The target is a heme-binding protein from Paraburkholderia: MKQAMKLVEIATATAQKRHLAMSFAVLDPGGHLIMALRMDGAPFVSVDFARGKAFASVALGGQSGSTLEQRFKDDPSEYSNVSGAGYFAPFLPARGVFPVFVDGHLLGAVGASGAPSEIDDQVVKGAIEAIGATTVR

The starting binder is a minibinder of 82 residues: SSVQERFRRDLEELAAKTPPGRLDDEAVERIFKKYHPRINKEEFFEVLEQLEKEGHLDEAQLNQLKGFFDDMSAYVAFAQHQ

Predicted complex (target, then binder):
């Protein structure tokens, strides 16, 4: 996804304006890392959380974090042994992530961590929409 | 509750010895581990908001603590089912 740098730049600028220290991760539809950024002051674990959220999004076909979180709450046994399955990245079904769609095609996902979940969602969704992509198919 | 009062005091102490800016990440994690799950997320946020309203936390520190508790709670919940 050639606009990953632009996504991260927009998300970072938004976080800076709001005096937040966040981490972001952009994954392709195969779940491979394209880019990650940890802002100064963001906890080091927040990069791993951002990556795990983005991985969970694309692993389930491009789902928002709210959908992933709700599915986990509704049936935790559906996610049993996911970490033991040998995935090459963490899996975190939590708010703070949106998939990236263009013309109905899943291009990847952007995950965020470091702020309250509703703010993580706002920052990520705003960045995706700002490049002309959507968070729904 | 007495658990909430101890949680409040631990946060007040951390904030009082922190210069303006972000709280120490290790101390935040230690406080989370000390009180989770005895204090639920609603109770965590209620105390945090009271402390910010009373001037013991600034808005950036409030967001730091809420962000950490949101994501760490989700991580622990998921990890318990693995």
């Amino acid at each position: 996804m050639k606009q990953a740098m632009k996504l991260v730049e927009i998300a970072t600028a938004t976080a800076q304006k709001r005096h937040l220290a966040m981490s972001f991760a952009v994954l392709d539809p195969g779940g491979h890392l394209i880019m990650a950024l940890r802002m100064d002051g963001a906890p080091f674990v927040s990069v791993d959380f951002a990556r795990g959220k983005a991985f969970a999004s694309v692993a389930l076909g491009g789902q928002s974090g709210s959908t992933l979180e709700q599915r986990f709450k509704d049936d935790p046994s559906e996610y049993s042994n996911v970490s033991g399955a040998g995935y090459f990245a963490p899996f975190l079904p939590a708010r703070g992530v949106f998939p990236v769609f263009v013309d109905g095609h899943l291009l990847g996902a952007v995950g965020a961590s470091g702020a309250p979940s509703e703010i993580d969602d706002q920052v990520v969704k705003g960045a995706i929409e700002a490049i002309g992509a959507t968070t729904v198919r | 509750s007495s658990v909430q009062e101890r949680f409040r005091r631990d946060l007040e102490e951390l904030a009082a010895k922190t210069p303006p800016g972000r709280l120490d990440d290790e101390a935040v994690e230690r406080i989370f581990k000390k009180y989770h799950p005895r204090i639920n997320k609603e109770e965590f946020f209620e105390v945090l908001e009271q402390l910010e309203k009373e001037g013991h936390l600034d808005e950036a520190q409030l967001n730091q603590l809420k962000g950490f508790f949101d994501d760490m709670s989700a991580y622990v919940a998921f990890a318990q089912h693995q």

The binder's fourth helix supplies most of the starting interface. Its N63 and K66 rest on target P116, and D70 hydrogen bonds to target S117. Binder D71, M72 and Y75 gather around target F49, while F78 sits among target F72, V82, F91 and P93. All structures and outcomes here are computed predictions, untested by experiment. Each mutant is built on and compared with the reference, the best design so far.

What is the expected affinity change for R22S+N63E+Y75D? A large decrease. In the reference, binder R22 hydrogen bonds to the backbone of target G41, N63 lies against target L20 and P116, and Y75 against target F49. The mutant has no reliable placement on the target. Two new carboxylates beside nonpolar surfaces may be costly, but no single change can be blamed.

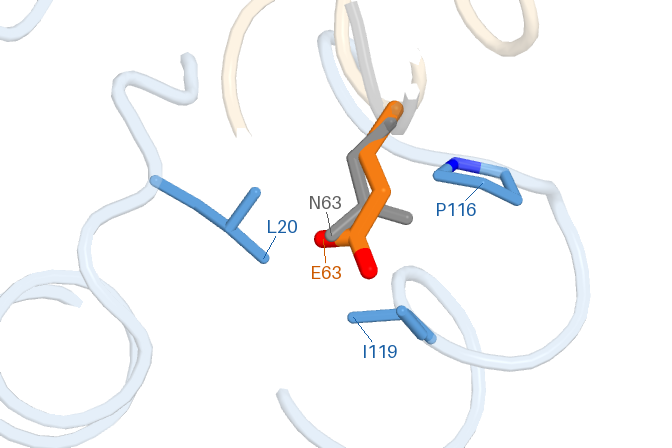
N63E is shown with target L20, P116 and I119, with the old side chain gray, the new one orange and target residues blue. Dashes in these pictures mark polar contacts in a single prediction; the text goes by what most predictions agree on, which may be fewer bonds.

Does G67R+A77R damage the modelled interface? Yes, binding is predicted to suffer badly. Binder G67 only grazes target G114, A115 and P116, and A77 grazes target F72. With the arginines, the model cannot settle on a pose, perhaps because long, charged side chains fit poorly at such close quarters.

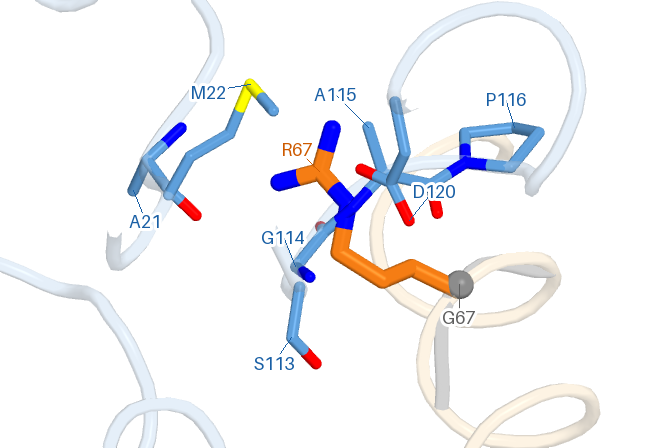
G67R, laid onto the earlier design's pose, is shown near target S113, G114, A115 and P116.

With G67W+M72F, would the binder be expected to hold on more firmly? No, about as firmly as before. Binder W67 fills space against target P43, V45, F49, G114 and A115 and hydrogen bonds to S113, so bulk alone is acceptable here. Binder F72 meets target F49 as the methionine did. Meanwhile, binder R22 loses target G41 and N63 loses target L20, which may cancel the gains.

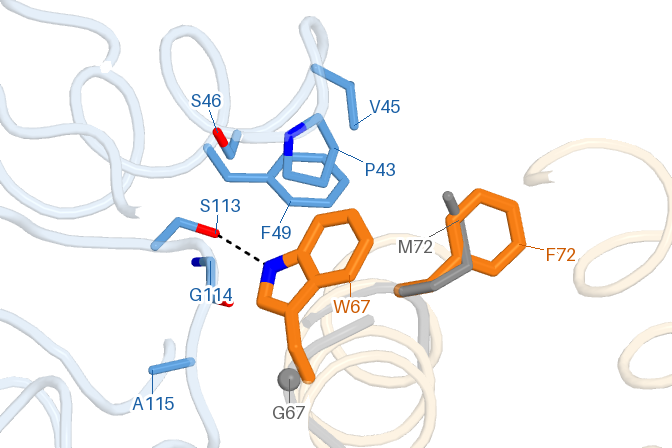
G67W+M72F is shown with target P43, V45, F49 and S113.

How is affinity predicted to respond to R22I+F78L? Hardly at all. Binder I22 gives up the hydrogen bond to target G41 and leans on target A21. The smaller L78 keeps target F72, V82 and P93 but misses F91, while binder D25 gains a hydrogen bond to the backbone of target F44. Neither the arginine nor the ring seems essential, and the starting design remains the reference.

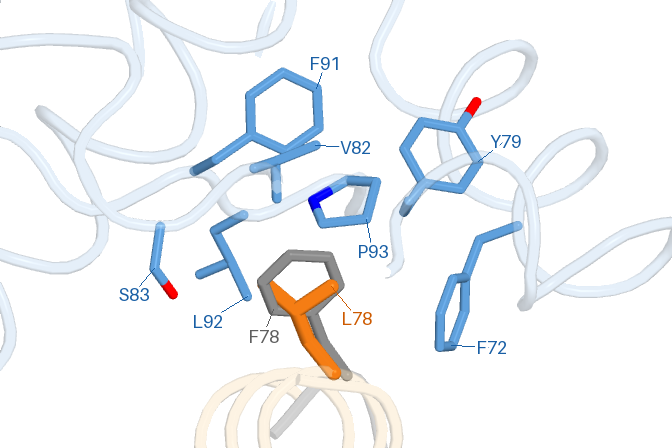
F78L is shown with target F72, V82, F91 and P93.

Is D25N+N63E+D71E likely to harm the interface? Yes, predicted binding falls steeply, and no dependable pose emerges. In the reference, binder D25 just brushes target P43, while D71 lies on target F49, forms a salt bridge with K53 and hydrogen bonds to S113. Glutamate keeps the charge but may be too long for that arrangement. N63E, beside target L20 and P116, is also suspect, having now appeared in two severe losses.

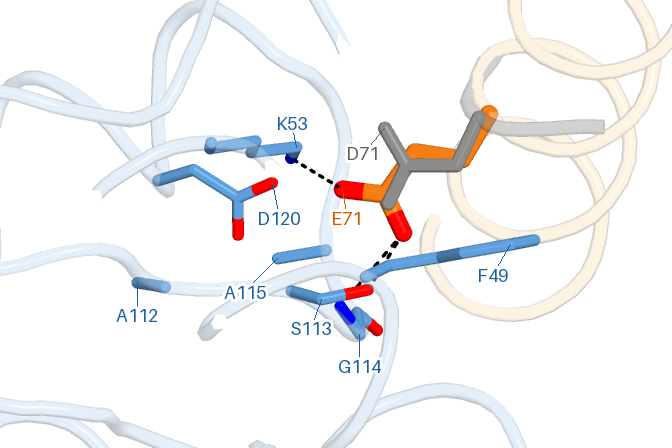
D71E is shown with target F49, K53, S113 and D120.

Would R9K+A60I+Q64I give a firmer predicted grip? Yes, far firmer. None of these binder positions had a lasting target contact, and K9 still has none. But I60 now reaches target H19 and I64 reaches target P43, plausibly because isoleucine offers these rings a nonpolar surface. Binder F68 also meets target V45, and D25 bonds to the target F44 backbone, although R22 leaves target G41. This mutant becomes the reference.

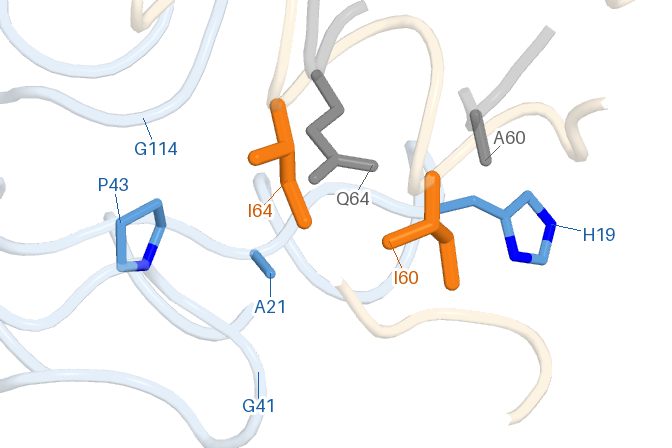
Q64I and A60I are shown with target H19, A21 and P43.

What should we expect of affinity with D70S+F78L+Q82E? A large predicted drop. Binder D70 hydrogen bonds to both the side chain and backbone of target S117, which the short S70 scarcely reaches. Binder L78 trades target P93 for Y79, and E82 trades the target Y79 backbone for S83. Since F78L was tolerated earlier, the other two changes are likelier causes.

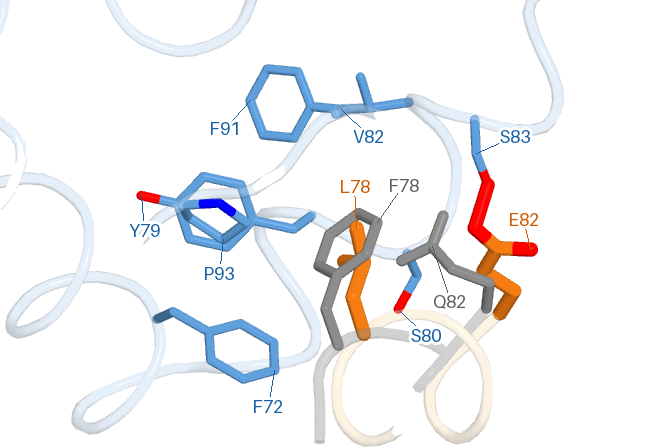
F78L and Q82E are shown with target F72, Y79, S83 and F91.

Does V28M+F45Y weaken the computed interface? No, it likely benefits binding. Binder V28 had no steady contact, whereas the longer, flexible methionine reaches target P43, extending the nonpolar cover around it. Binder Y45 makes only glancing contact with target P116, where the phenylalanine made none. Binder R22 also settles against target D40 and G41, and I64 against target A21. Both changes join the reference.

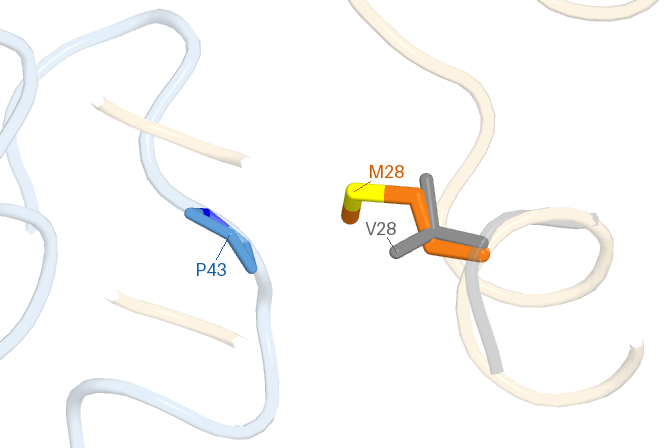
V28M is shown with target P43.

Should E59N+Q82W make the modelled binder hold more tightly? No, less tightly. Binder Q82 hydrogen bonds to the backbone of target Y79, V82 and S83 and to the S83 side chain. Tryptophan still rests on S83 but makes none of those bonds, suggesting that this loop favors a polar partner. Binder N59 also loses the glutamate's faint touch on target H19.

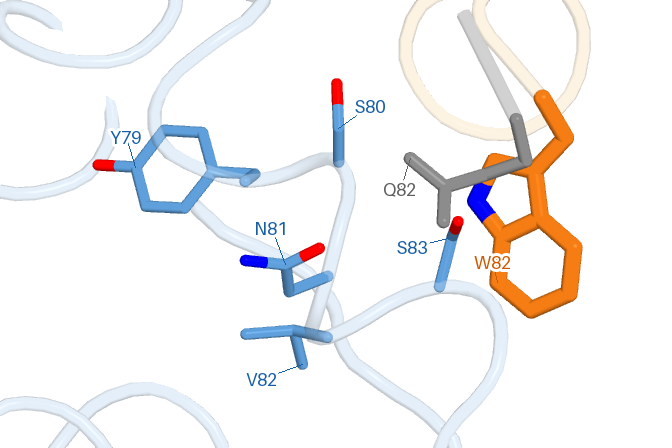
Q82W is shown with target Y79, V82 and S83.

What affinity change is predicted for I60L+F78I? None to speak of. Binder L60 shifts from target H19 to L20 and A21, and I78 keeps target F72, Y79 and P93 while losing F91. Both positions seem to accept some variety in hydrophobic shape. The reference stays.

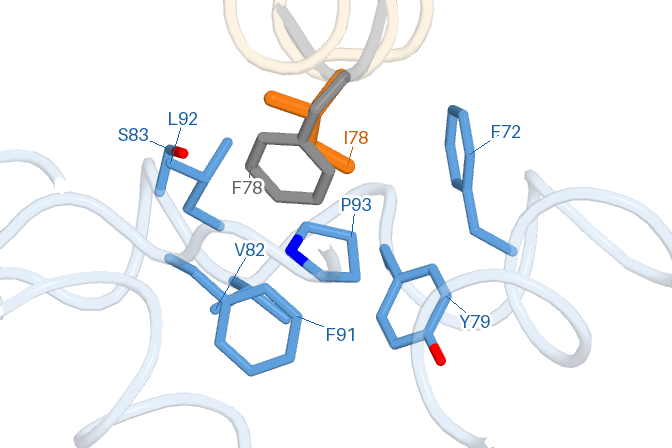
F78I is shown with target F72, Y79, F91 and P93.

Would M28V+D70E hurt the interface? Yes, binding likely suffers. Returning binder position 28 to valine removes its contact with target P43, and binder R22 comes away from target D40 and G41. Binder E70 keeps both hydrogen bonds to target S117, so the contacts point toward the lost methionine.

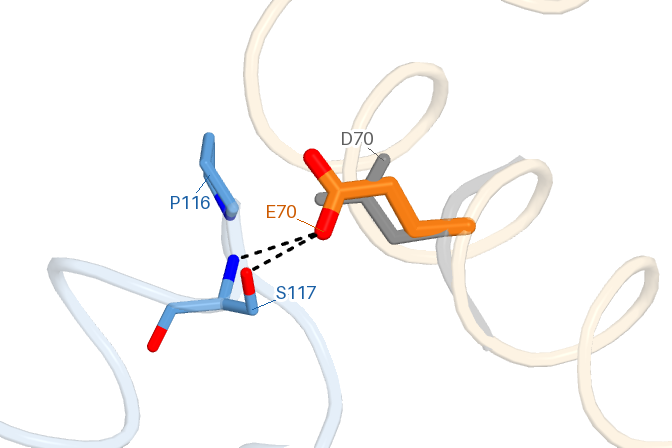
D70E is shown with target P116 and S117.

Given D70E+A77L, would the predicted hold be any stronger? No, much the same. Binder E70 again bonds to target S117, and L77 lies against target F72, which alanine only skimmed. Unless the leucine masks a cost, either carboxylate serves at 70, which strengthens the case against M28V. Neither change is kept.

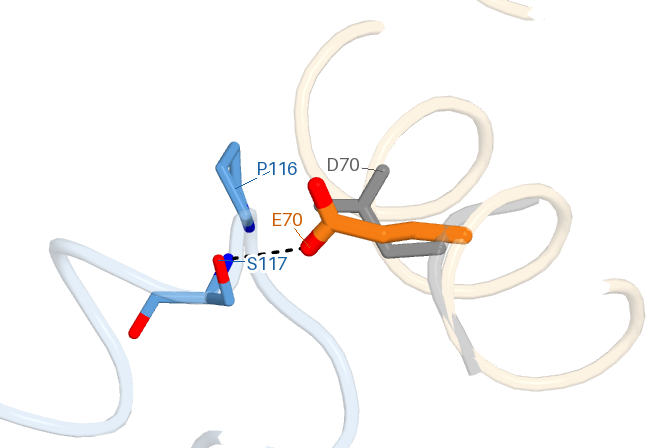
D70E is shown beside target P116 and S117.

Which way does expected affinity move with K66R+F78Y? Down. Binder R66 rests on target P116 as lysine did. Binder Y78 keeps target F72, F91 and P93 but loses Y79, and binder Q82 loses its bonds to the target V82 and S83 backbone. The added hydroxyl may unsettle this hydrophobic pocket, although the arginine could contribute.

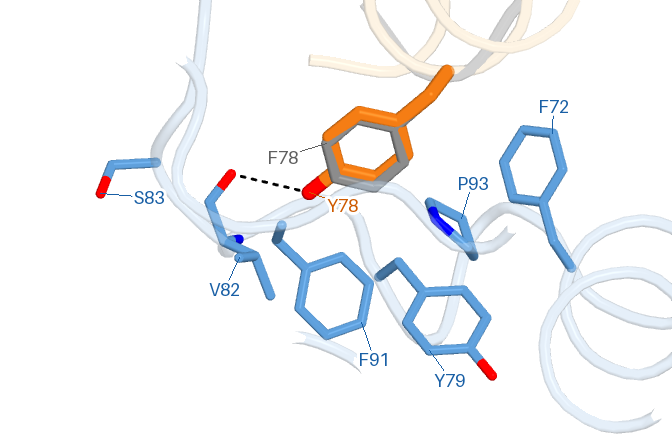
F78Y is shown with target F72, Y79, F91 and P93.

Is the modelled interface any worse for R22Q+K66I? Yes, binding is expected to weaken. Binder Q22 lacks the arginine's contacts with target D40 and G41, and binder I64 slips off target A21. Binder I66 still meets target P116. Because an earlier mutant tolerated losing R22, these contacts do not settle the cause.

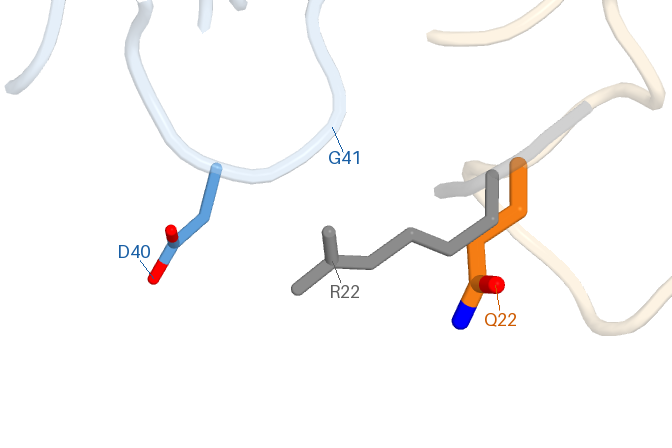
R22Q is shown with target D40 and G41.

Would a binder carrying E42K+A79L be predicted to grip harder? No, about equally. Neither binder position engages the target before or after, which may be why a charge reversal and extra bulk matter so little. Binder Y75 picks up target L92, without a clear benefit, and the reference stands.

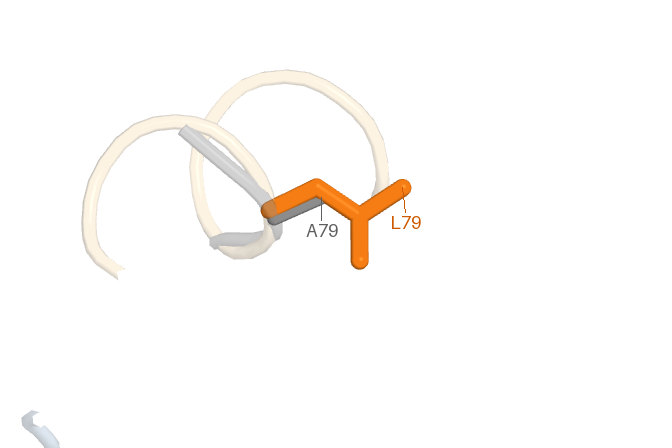
A79L is shown, with no target residue close enough to draw.

What does the prediction say about affinity for V47A+L48A? An increase. These positions in the binder's third helix have no steady target contact in either form. Binder D25 gains a hydrogen bond to the backbone of target V45, while R22 loses target D40 and I64 loses target A21. Smaller side chains might let the helices settle differently, but the contacts do not explain the gain. This mutant becomes the reference.

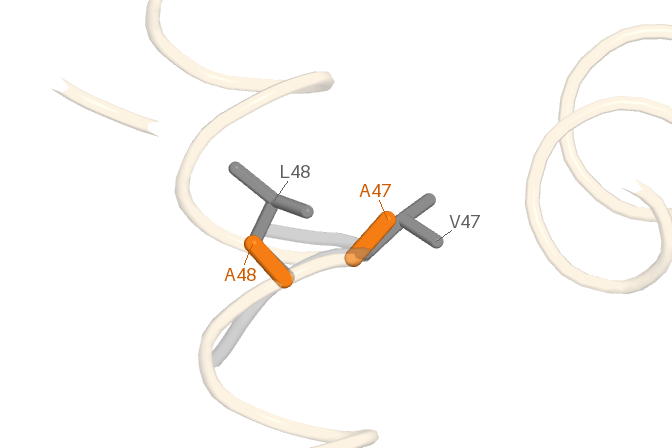
V47A+L48A is shown, with no target residue near enough to appear.

That mutant is the best overall, carrying R9K+V28M+F45Y+V47A+L48A+A60I+Q64I, and is predicted to bind far better than the start: SSVQERFRKDLEELAAKTPPGRLDDEAMERIFKKYHPRINKEEFYEAAEQLEKEGHLDEIQLNILKGFFDDMSAYVAFAQHQ

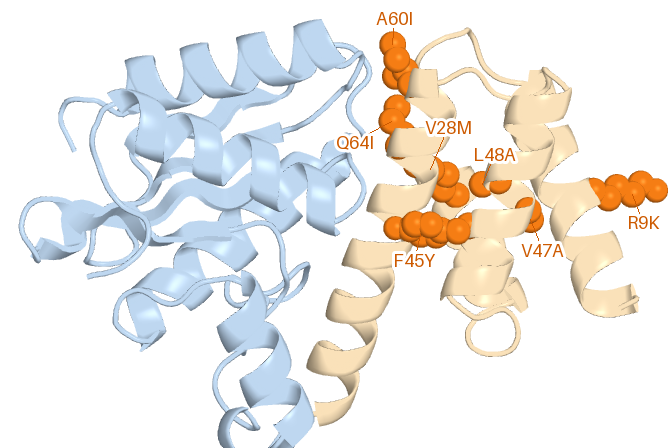
The final complex is shown with the target pale blue, the binder pale orange and the side chains that differ from the start as orange spheres.

So what does this target want? The predictions favor hydrophobic side chains at binder positions 28 and 64 against target P43, at 60 near target H19, and at 68 against target V45. They retain binder M72 and Y75 on target F49, and accept phenylalanine, leucine or isoleucine at 78 in the pocket around target F72 and P93.

The favored polar contacts are a binder carboxylate at 70 for target S117, D71 for target K53 and S113, D25 for the target F44 and V45 backbone, and Q82 for the target loop from Y79 to S83.

The predictions counsel against new charges at binder positions 63, 67, 75 and 77, a longer side chain at 71, serine at 70, tyrosine at 78, and replacing M28, K66 or Q82. Each warning comes from changes made in combination, so none is established alone.